Biochemist: This site on a LuxR-family transcriptional regulator from Paenibacillus larvae mixes greasy side chains with charges of both signs. How does an antibody cover the former without stranding the latter away from water?

The target: MYTTALFEKLSERETKLLCLLACGYNDKEIAHQLFISRRRVGEIISNLKQKLDVSTRVGLGIIAYHLHLIELQDMKRKSQMASENES

The starting Fv, heavy chain (HC) and light chain (LC), each numbered sequentially: VH: EVQLVESGGGLVQPGGSLRLSCAASGFEIFFYFIHWVRQAPGKGLEWVGALFFGGRTLYNSNLKSRFTISRDTSKNTVYLQMNSLRAEDTAVYYCARLGDGDPPGANDYWGQGTLVTVSS VL: DIQMTQSPSSLSASVGDRVTITCRASESIDGKLSWYQQKPGKAPKLLIYNADSLESGVPSRFSGSGSGTDFTLTISSLQPEDFATYYCKQHLSFRITFGQGTKVEIK

The two are predicted to dock like this:
Amino acid sequence: MYTTALFEKLSERETKLLCLLACGYNDKEIAHQLFISRRRVGEIISNLKQKLDVSTRVGLGIIAYHLHLIELQDMKRKSQMASENES
Amino acid sequence: EVQLVESGGGLVQPGGSLRLSCAASGFEIFFYFIHWVRQAPGKGLEWVGALFFGGRTLYNSNLKSRFTISRDTSKNTVYLQMNSLRAEDTAVYYCARLGDGDPPGANDYWGQGTLVTVSS
Amino acid sequence: DIQMTQSPSSLSASVGDRVTITCRASESIDGKLSWYQQKPGKAPKLLIYNADSLESGVPSRFSGSGSGTDFTLTISSLQPEDFATYYCKQHLSFRITFGQGTKVEIK
């Protein structure tokens, strides 16, 4: 399996969500950024786990890095304003 | 308000290099897909490549060895580095944030374009 | 890559005519098709997104239809300001691609 082929199986919304998740955004922040409900975020995460054959959010984060969707220097910079309820 | 402004175009000799800039305002480029699209004089639109949020890039297969897209999030700017330029690279280069209706009501934003002329 | 083929490459029509432009994708694109208008010296302007949804501020004489691989832009009553080149674009793939364009000239 090559990273370009796997990446191109993702929709734009799935890619955006996966990137935000990998950067440390919680579901509330993801929902806000993507203009969707938190329930919809949970549904997309579940579908991503199935599509990418991983069982955990940590696994999704590893896949995001493997697919070159994030850079380490960008992590956590966008989550510093996260709600304390979600940290 | 969302704006994109390209700069850095000009006249360059074949084999030369040029770096284009796309300065964004009204949004943070980190959160968006930014595309480069070019248009040769009298010709149609051709996708050059894109920078996806999180840093991943993709390129038009015919161009990928010569062109590199990068960003500087602290300057809210995307770059197109063009090397080994050829006459057929002569075009107006646009940067764009394409909404394509996702979410509903999302707008496209295009810059004004910057002209690159490759001529001896 | 997904190839987009527009037809015709150019056309001439009178004010008031119904104009139809077609776009064919080399594979099904799940309705992820946009139509653009471009006037000389200007950036492209989005008219239609997701095959049939009209962008805000675009006159209702513009409409889109189609699914799978075959898509159509229709101008129901051509106006003088509709002189432009029209492009289809697919966005199912992150490697977006444009049709070659259709130049519409007003007689």

Structural biologist: Every structure and outcome here is a computer prediction, not a measurement. The starting design has no reliable placement on the target. It is our reference until a change outranks it.

Biochemist: What does HC Phe52→His do in CDR-H2?

Structural biologist: It ranks worse. Histidine is smaller and more polar, but neither version docks convincingly, so no contact explains the drop.

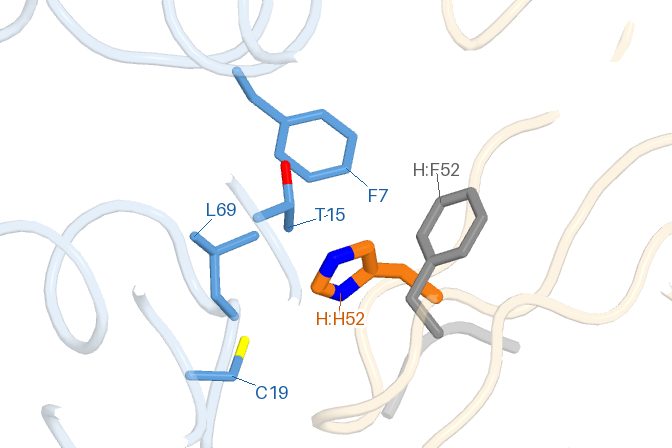
HC Phe52→His near target Phe7 and Leu69, with the old side chain gray, the new one orange and target residues blue. These views use one predicted model apiece and draw its polar contacts as dashes; only those that persist from model to model count as bonds in the text.

Biochemist: And HC Pro103→Ile, in CDR-H3?

Structural biologist: The change is predicted to be harmless, with about the same ranking. The variant does settle into a pose, its isoleucine against target Phe35, but without a gain we keep proline.

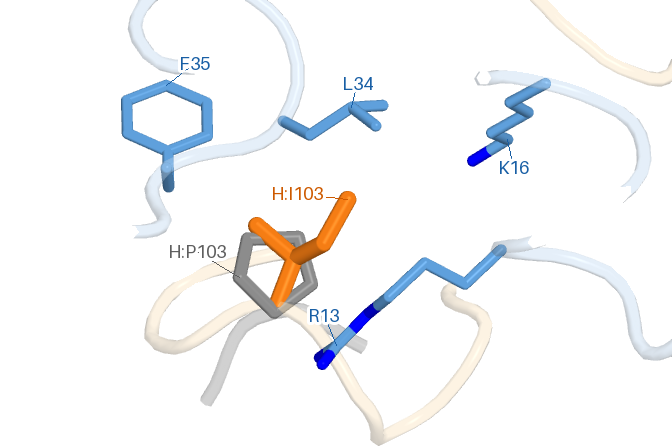
HC Pro103→Ile with target Leu34 and Phe35.

Biochemist: How about reversing a CDR-H1 charge with HC Glu28→Lys?

Structural biologist: That is predicted to weaken binding. The charge may matter, though the placement is too uncertain to name a partner.

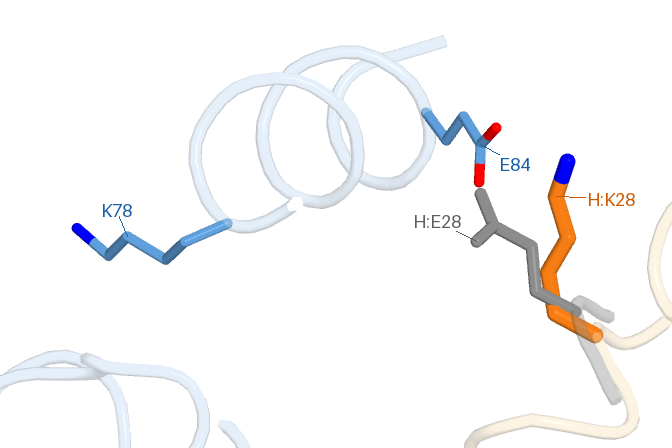
HC Glu28→Lys with target Lys78 and Glu84.

Biochemist: HC Phe33→Arg, in the same loop?

Structural biologist: It ranks worse. A flexible cation replaces a rigid ring and may be costly to bury, but the binding geometry stays unresolved.

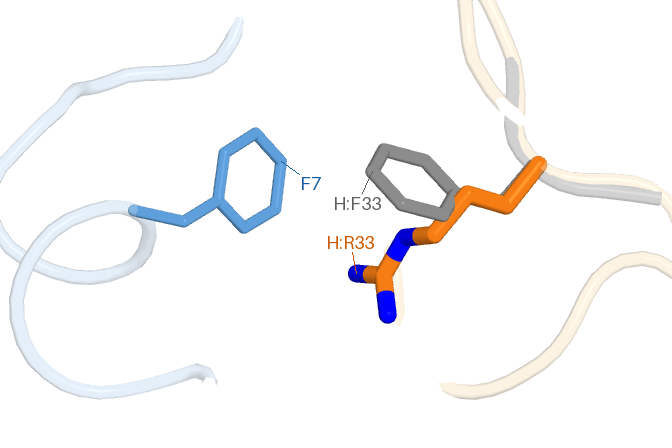
HC Phe33→Arg near target Phe7, with the old binder overlaid on the new pose.

Biochemist: What if HC Phe30→Tyr adds a hydroxyl to CDR-H1?

Structural biologist: The modelled interaction gets weaker. With no trustworthy pose, I cannot say what the hydroxyl meets.

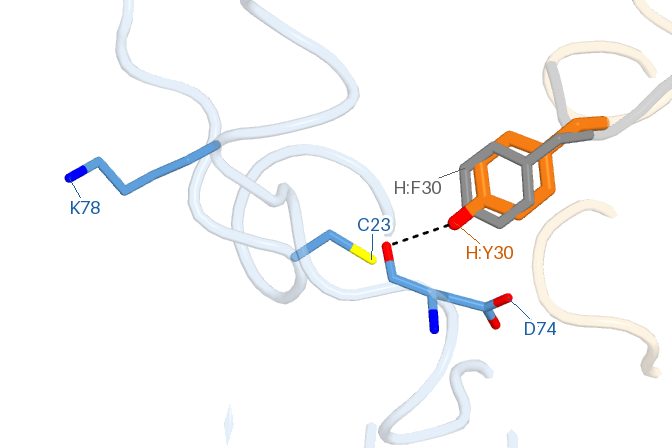
HC Phe30→Tyr with target Cys23, Asp74 and Lys78.

Biochemist: And HC Phe30→Val?

Structural biologist: This also ranks worse. Valine stays hydrophobic but has less reach, and the design still finds no definite seat.

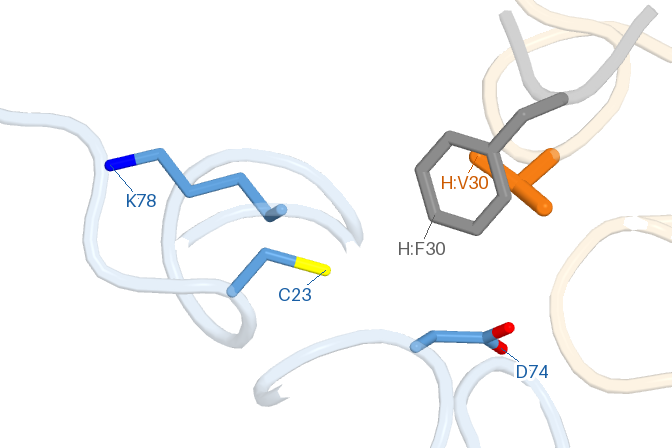
HC Phe30→Val with target Cys23, Asp74 and Lys78.

Biochemist: In CDR-L3, how does LC Phe94→Tyr fare?

Structural biologist: It is predicted to be harmful. A hydroxyl needs water or a hydrogen-bond partner, and these uncertain structures cannot show whether it has either.

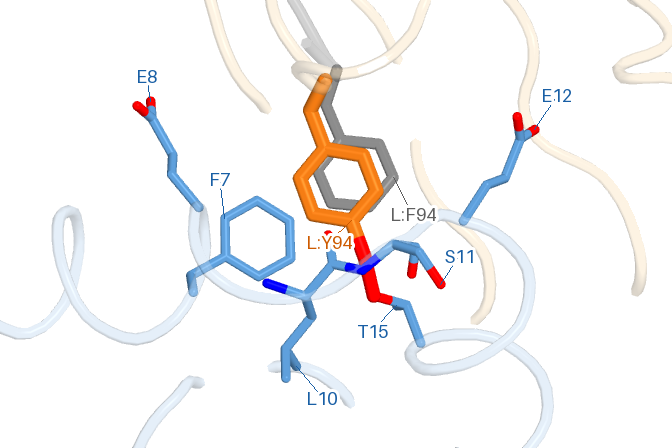
LC Phe94→Tyr with target Phe7, Glu8 and Glu12.

Biochemist: What about HC Arg56→Gly, in CDR-H2?

Structural biologist: Binding is predicted to weaken. Glycine removes the charge and loosens the backbone, and without a firm pose I cannot separate those effects.

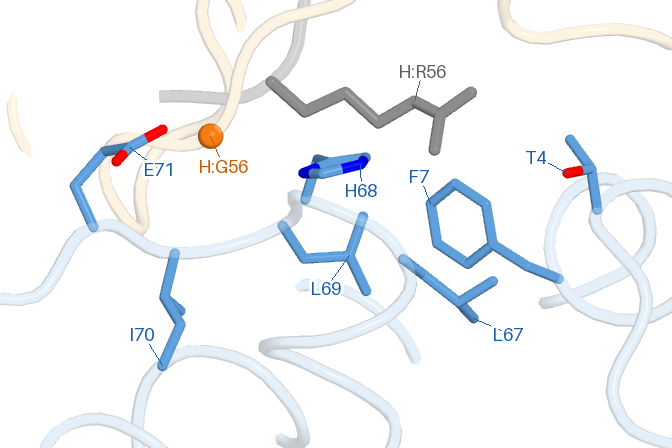
HC Arg56→Gly with target Thr4, Phe7 and His68.

Biochemist: HC Phe31→Tyr, back in CDR-H1?

Structural biologist: It ranks worse. Extra polarity may be unwelcome here, though no dependable contacts confirm that.

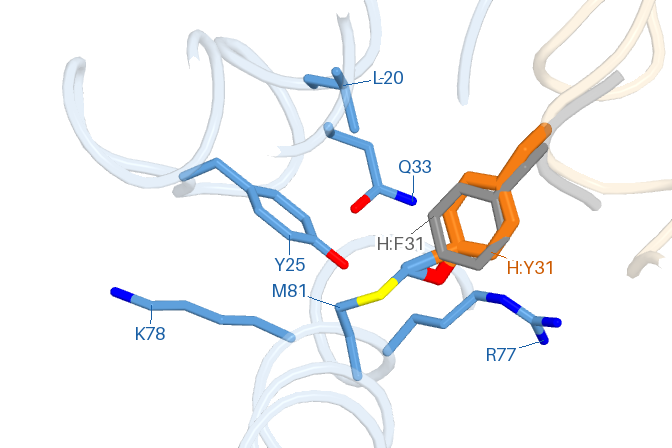
HC Phe31→Tyr with target Leu20, Tyr25 and Arg77.

Biochemist: Suppose HC Phe52→Gly removes that ring altogether?

Structural biologist: The modelled interaction weakens, and docking remains uncertain. Since histidine also falls short, I infer a preference for a sizeable nonpolar group.

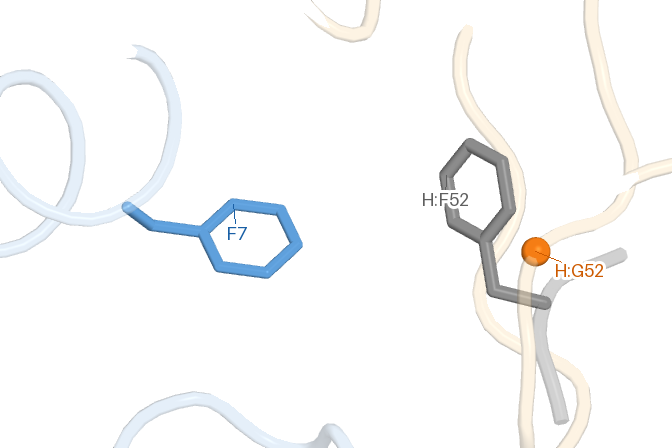
HC Phe52→Gly with target Phe7.

Biochemist: What happens with HC Phe30→Trp?

Structural biologist: The modelled interface improves, and this becomes the reference. There is now a credible pose, with the indole against target Cys19 and Arg77. Its broad face probably supplies packing that phenylalanine, tyrosine and valine cannot, and aromatic faces suit arginine.

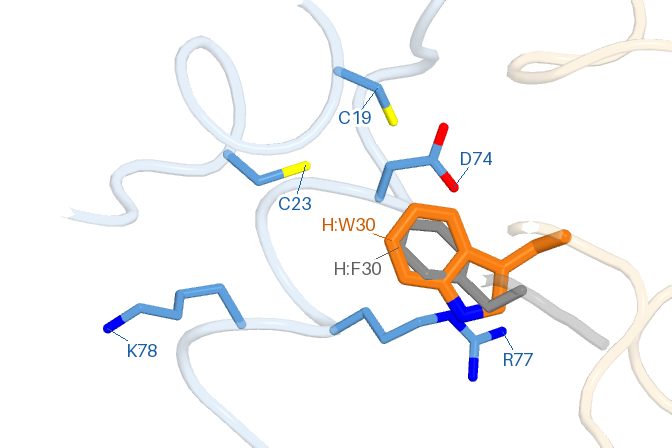
HC Phe30→Trp with target Cys19 and Arg77.

Biochemist: With that tryptophan in place, what does HC Gly54→Arg do in CDR-H2?

Structural biologist: It ranks far worse. The glycine lies lightly along target His68 to Glu71 and near Asp74; with arginine, the pose is no longer reliable. Despite the nearby acids, there may be no room for a long side chain.

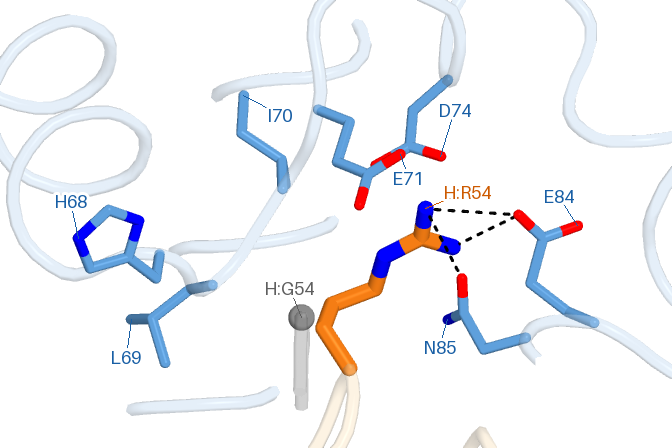
HC Gly54→Arg with target His68, Glu71 and Asp74.

Biochemist: And next door, HC Phe53→Arg?

Structural biologist: That is predicted to weaken binding greatly. The ring nestles against target Thr15, Lys16, Cys19 and Leu69, whereas the arginine variant has no settled placement. A cation probably suits this largely nonpolar patch poorly, especially beside a lysine.

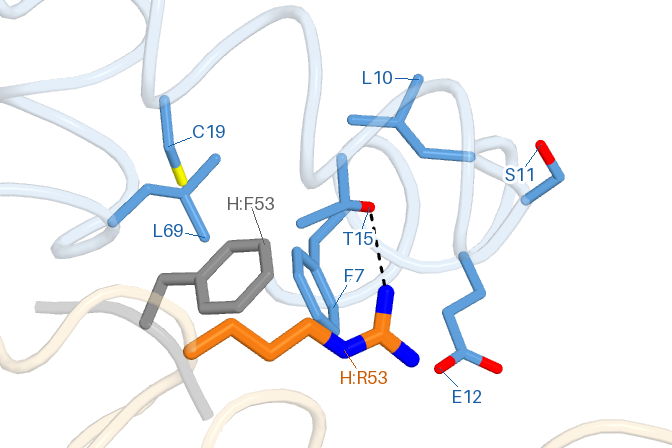
HC Phe53→Arg with target Thr15, Cys19 and Leu69.

Biochemist: Does one extra methylene matter, in HC Asp102→Glu?

Structural biologist: The modelled interaction gets stronger, so we carry it forward. Both acids form a salt bridge from CDR-H3 to target Arg13, though glutamate gives up the packing against it. The backbones of HC Pro103 and Pro104 gain hydrogen bonds to target Arg13 and Lys16, respectively, and HC Pro104 meets target Leu34. The longer reach may let the loop settle while keeping the charge pair.

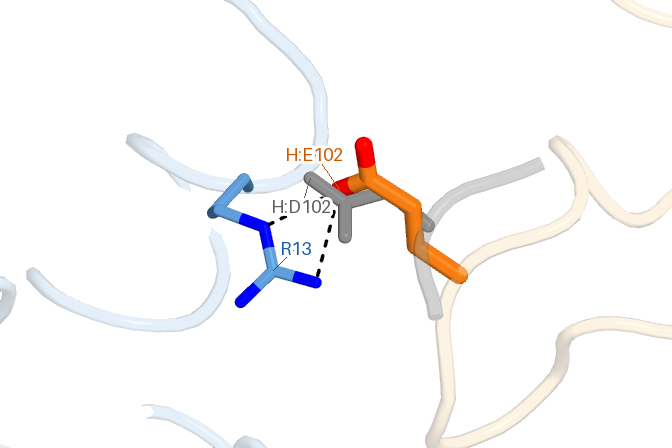
HC Asp102→Glu with target Arg13.

Biochemist: What about HC Gly55→Thr, in CDR-H2?

Structural biologist: It ranks far better and becomes the reference. Glycine only grazes target Glu71; threonine rests on it and makes a backbone-to-backbone hydrogen bond with target His68. HC Arg56 gains its own backbone bond to that histidine, a hydrogen bond to target Thr3 and packing on Leu69.

Meanwhile, HC Pro103 loses its bond to target Arg13, and LC Phe94 leaves target Thr15. I suspect the branched residue steadies CDR-H2 in a shape that pairs with the target backbone, outweighing those losses.

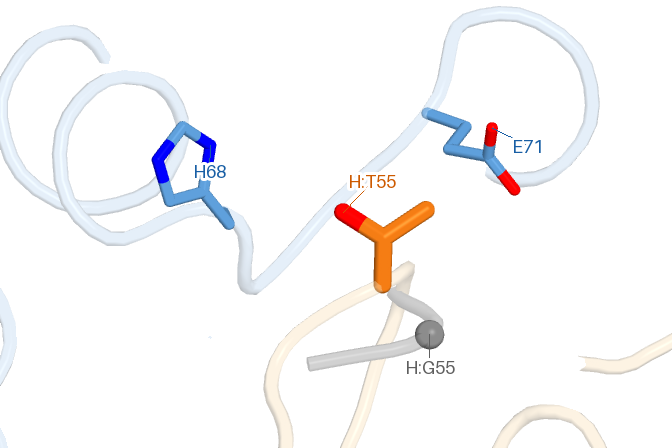
HC Gly55→Thr with target His68 and Glu71.

Biochemist: How does HC Arg56→Leu compare with that reference?

Structural biologist: The modelled interface deteriorates sharply. Leucine keeps the packing on target Phe7, His68 and Leu69, and the backbone bond to His68. It loses the hydrogen bonds to target Thr3, Thr4 and the Leu67 backbone, which suggests that arginine's polar tip matters and grease alone is insufficient.

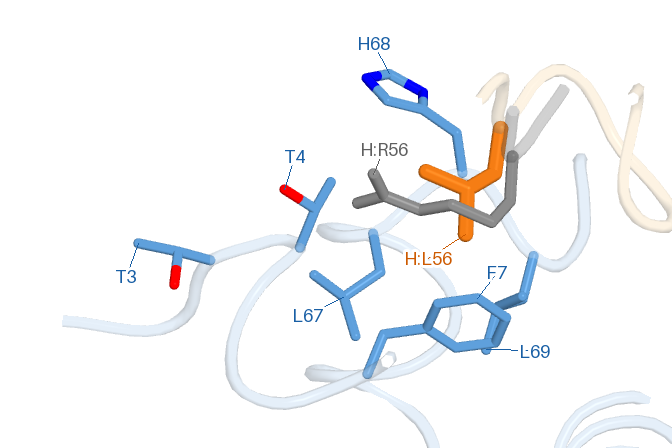
HC Arg56→Leu with target Thr3, Thr4, Phe7 and Leu67.

Biochemist: And HC Phe31→Val?

Structural biologist: It is predicted to be very harmful. Phenylalanine covers target Lys16, Cys19 and Leu20, while valine holds no lasting contact. Given the earlier tyrosine result, this spot seems to need both reach and a nonpolar tip.

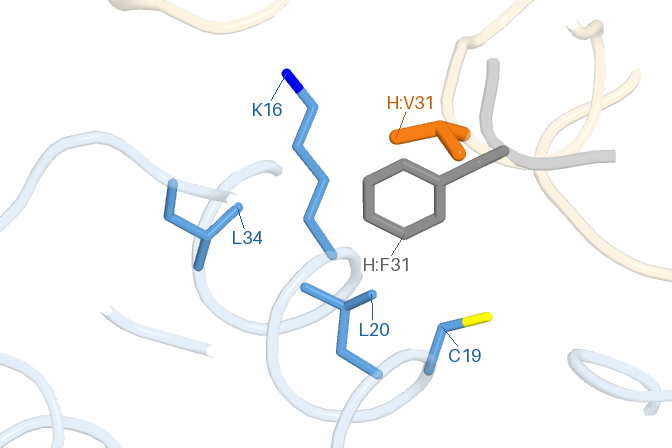
HC Phe31→Val with target Lys16, Cys19 and Leu20.

Biochemist: What does neutralizing an acid in CDR-H3 do, with HC Asp100→Asn?

Structural biologist: Predicted binding is essentially unchanged, so aspartate stays. It sits close to the like charge of target Glu12, which asparagine merely brushes. HC Glu102 gains packing on target Arg13 and a hydrogen bond from its backbone to Lys16, but HC Pro104 loses its packing on target Phe35. These shifts may cancel, or the repulsion may be mild.

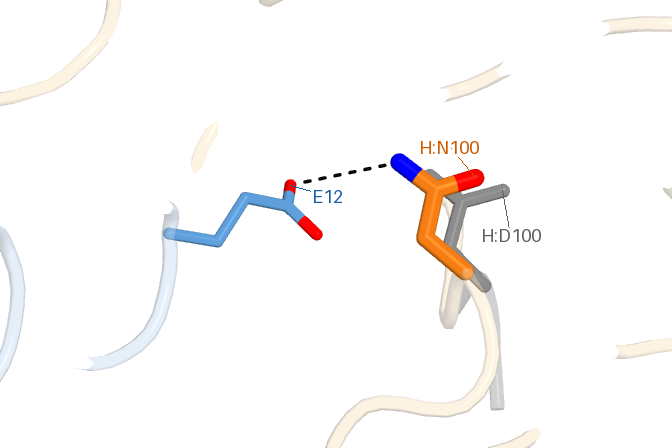
HC Asp100→Asn with target Glu12.

Biochemist: Which design comes out on top?

Structural biologist: The one combining HC Phe30→Trp, Asp102→Glu and Gly55→Thr. It ranks far better than the start, and its interface is predicted with confidence.

Its sequence: VH: EVQLVESGGGLVQPGGSLRLSCAASGFEIWFYFIHWVRQAPGKGLEWVGALFFGTRTLYNSNLKSRFTISRDTSKNTVYLQMNSLRAEDTAVYYCARLGDGEPPGANDYWGQGTLVTVSS VL: DIQMTQSPSSLSASVGDRVTITCRASESIDGKLSWYQQKPGKAPKLLIYNADSLESGVPSRFSGSGSGTDFTLTISSLQPEDFATYYCKQHLSFRITFGQGTKVEIK

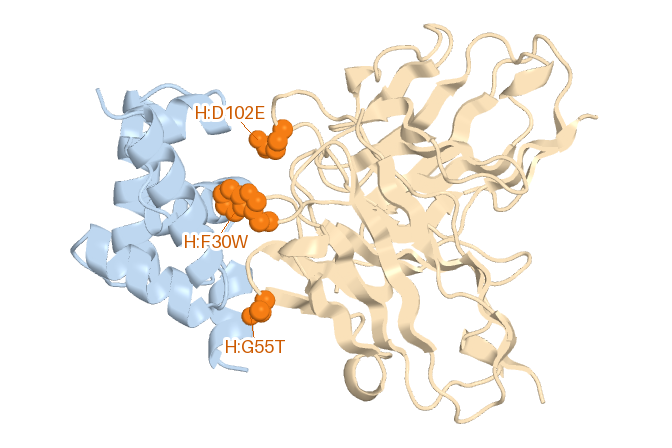
The final complex, with the target pale blue, the binder pale orange and side chains that differ from the start as orange spheres.

Biochemist: So what does this target want from a binder?

Structural biologist: The predictions favor aromatic cover on its helices. HC Phe31 and Phe53 share the patch around target Lys16 and Cys19, HC Phe52 and LC Phe94 meet target Phe7, and HC Phe33 lies against target Glu12. HC 30 does best with tryptophan, which in the final model rests on target Asp74 and Arg77.

They also favor backbone pairing between CDR-H2 and target His68 and Leu69, with glycine at HC 54, threonine at 55, and arginine at 56 for both packing and hydrogen bonds.

Complementary charges complete the interface: HC Glu102 with target Arg13, and HC Glu28 with target Arg77. LC Arg95 pairs with target Glu8, and framework HC Arg71 with target Glu71 and Asp74, though no round tests these two arginines.

The predictions argue against shrinking the aromatics or making them more polar, crowding HC 54, reversing the charge at HC 28, or stripping the polar tip from HC 56. The cases involving lost contacts are the firmest, since most early rounds lack a dependable pose.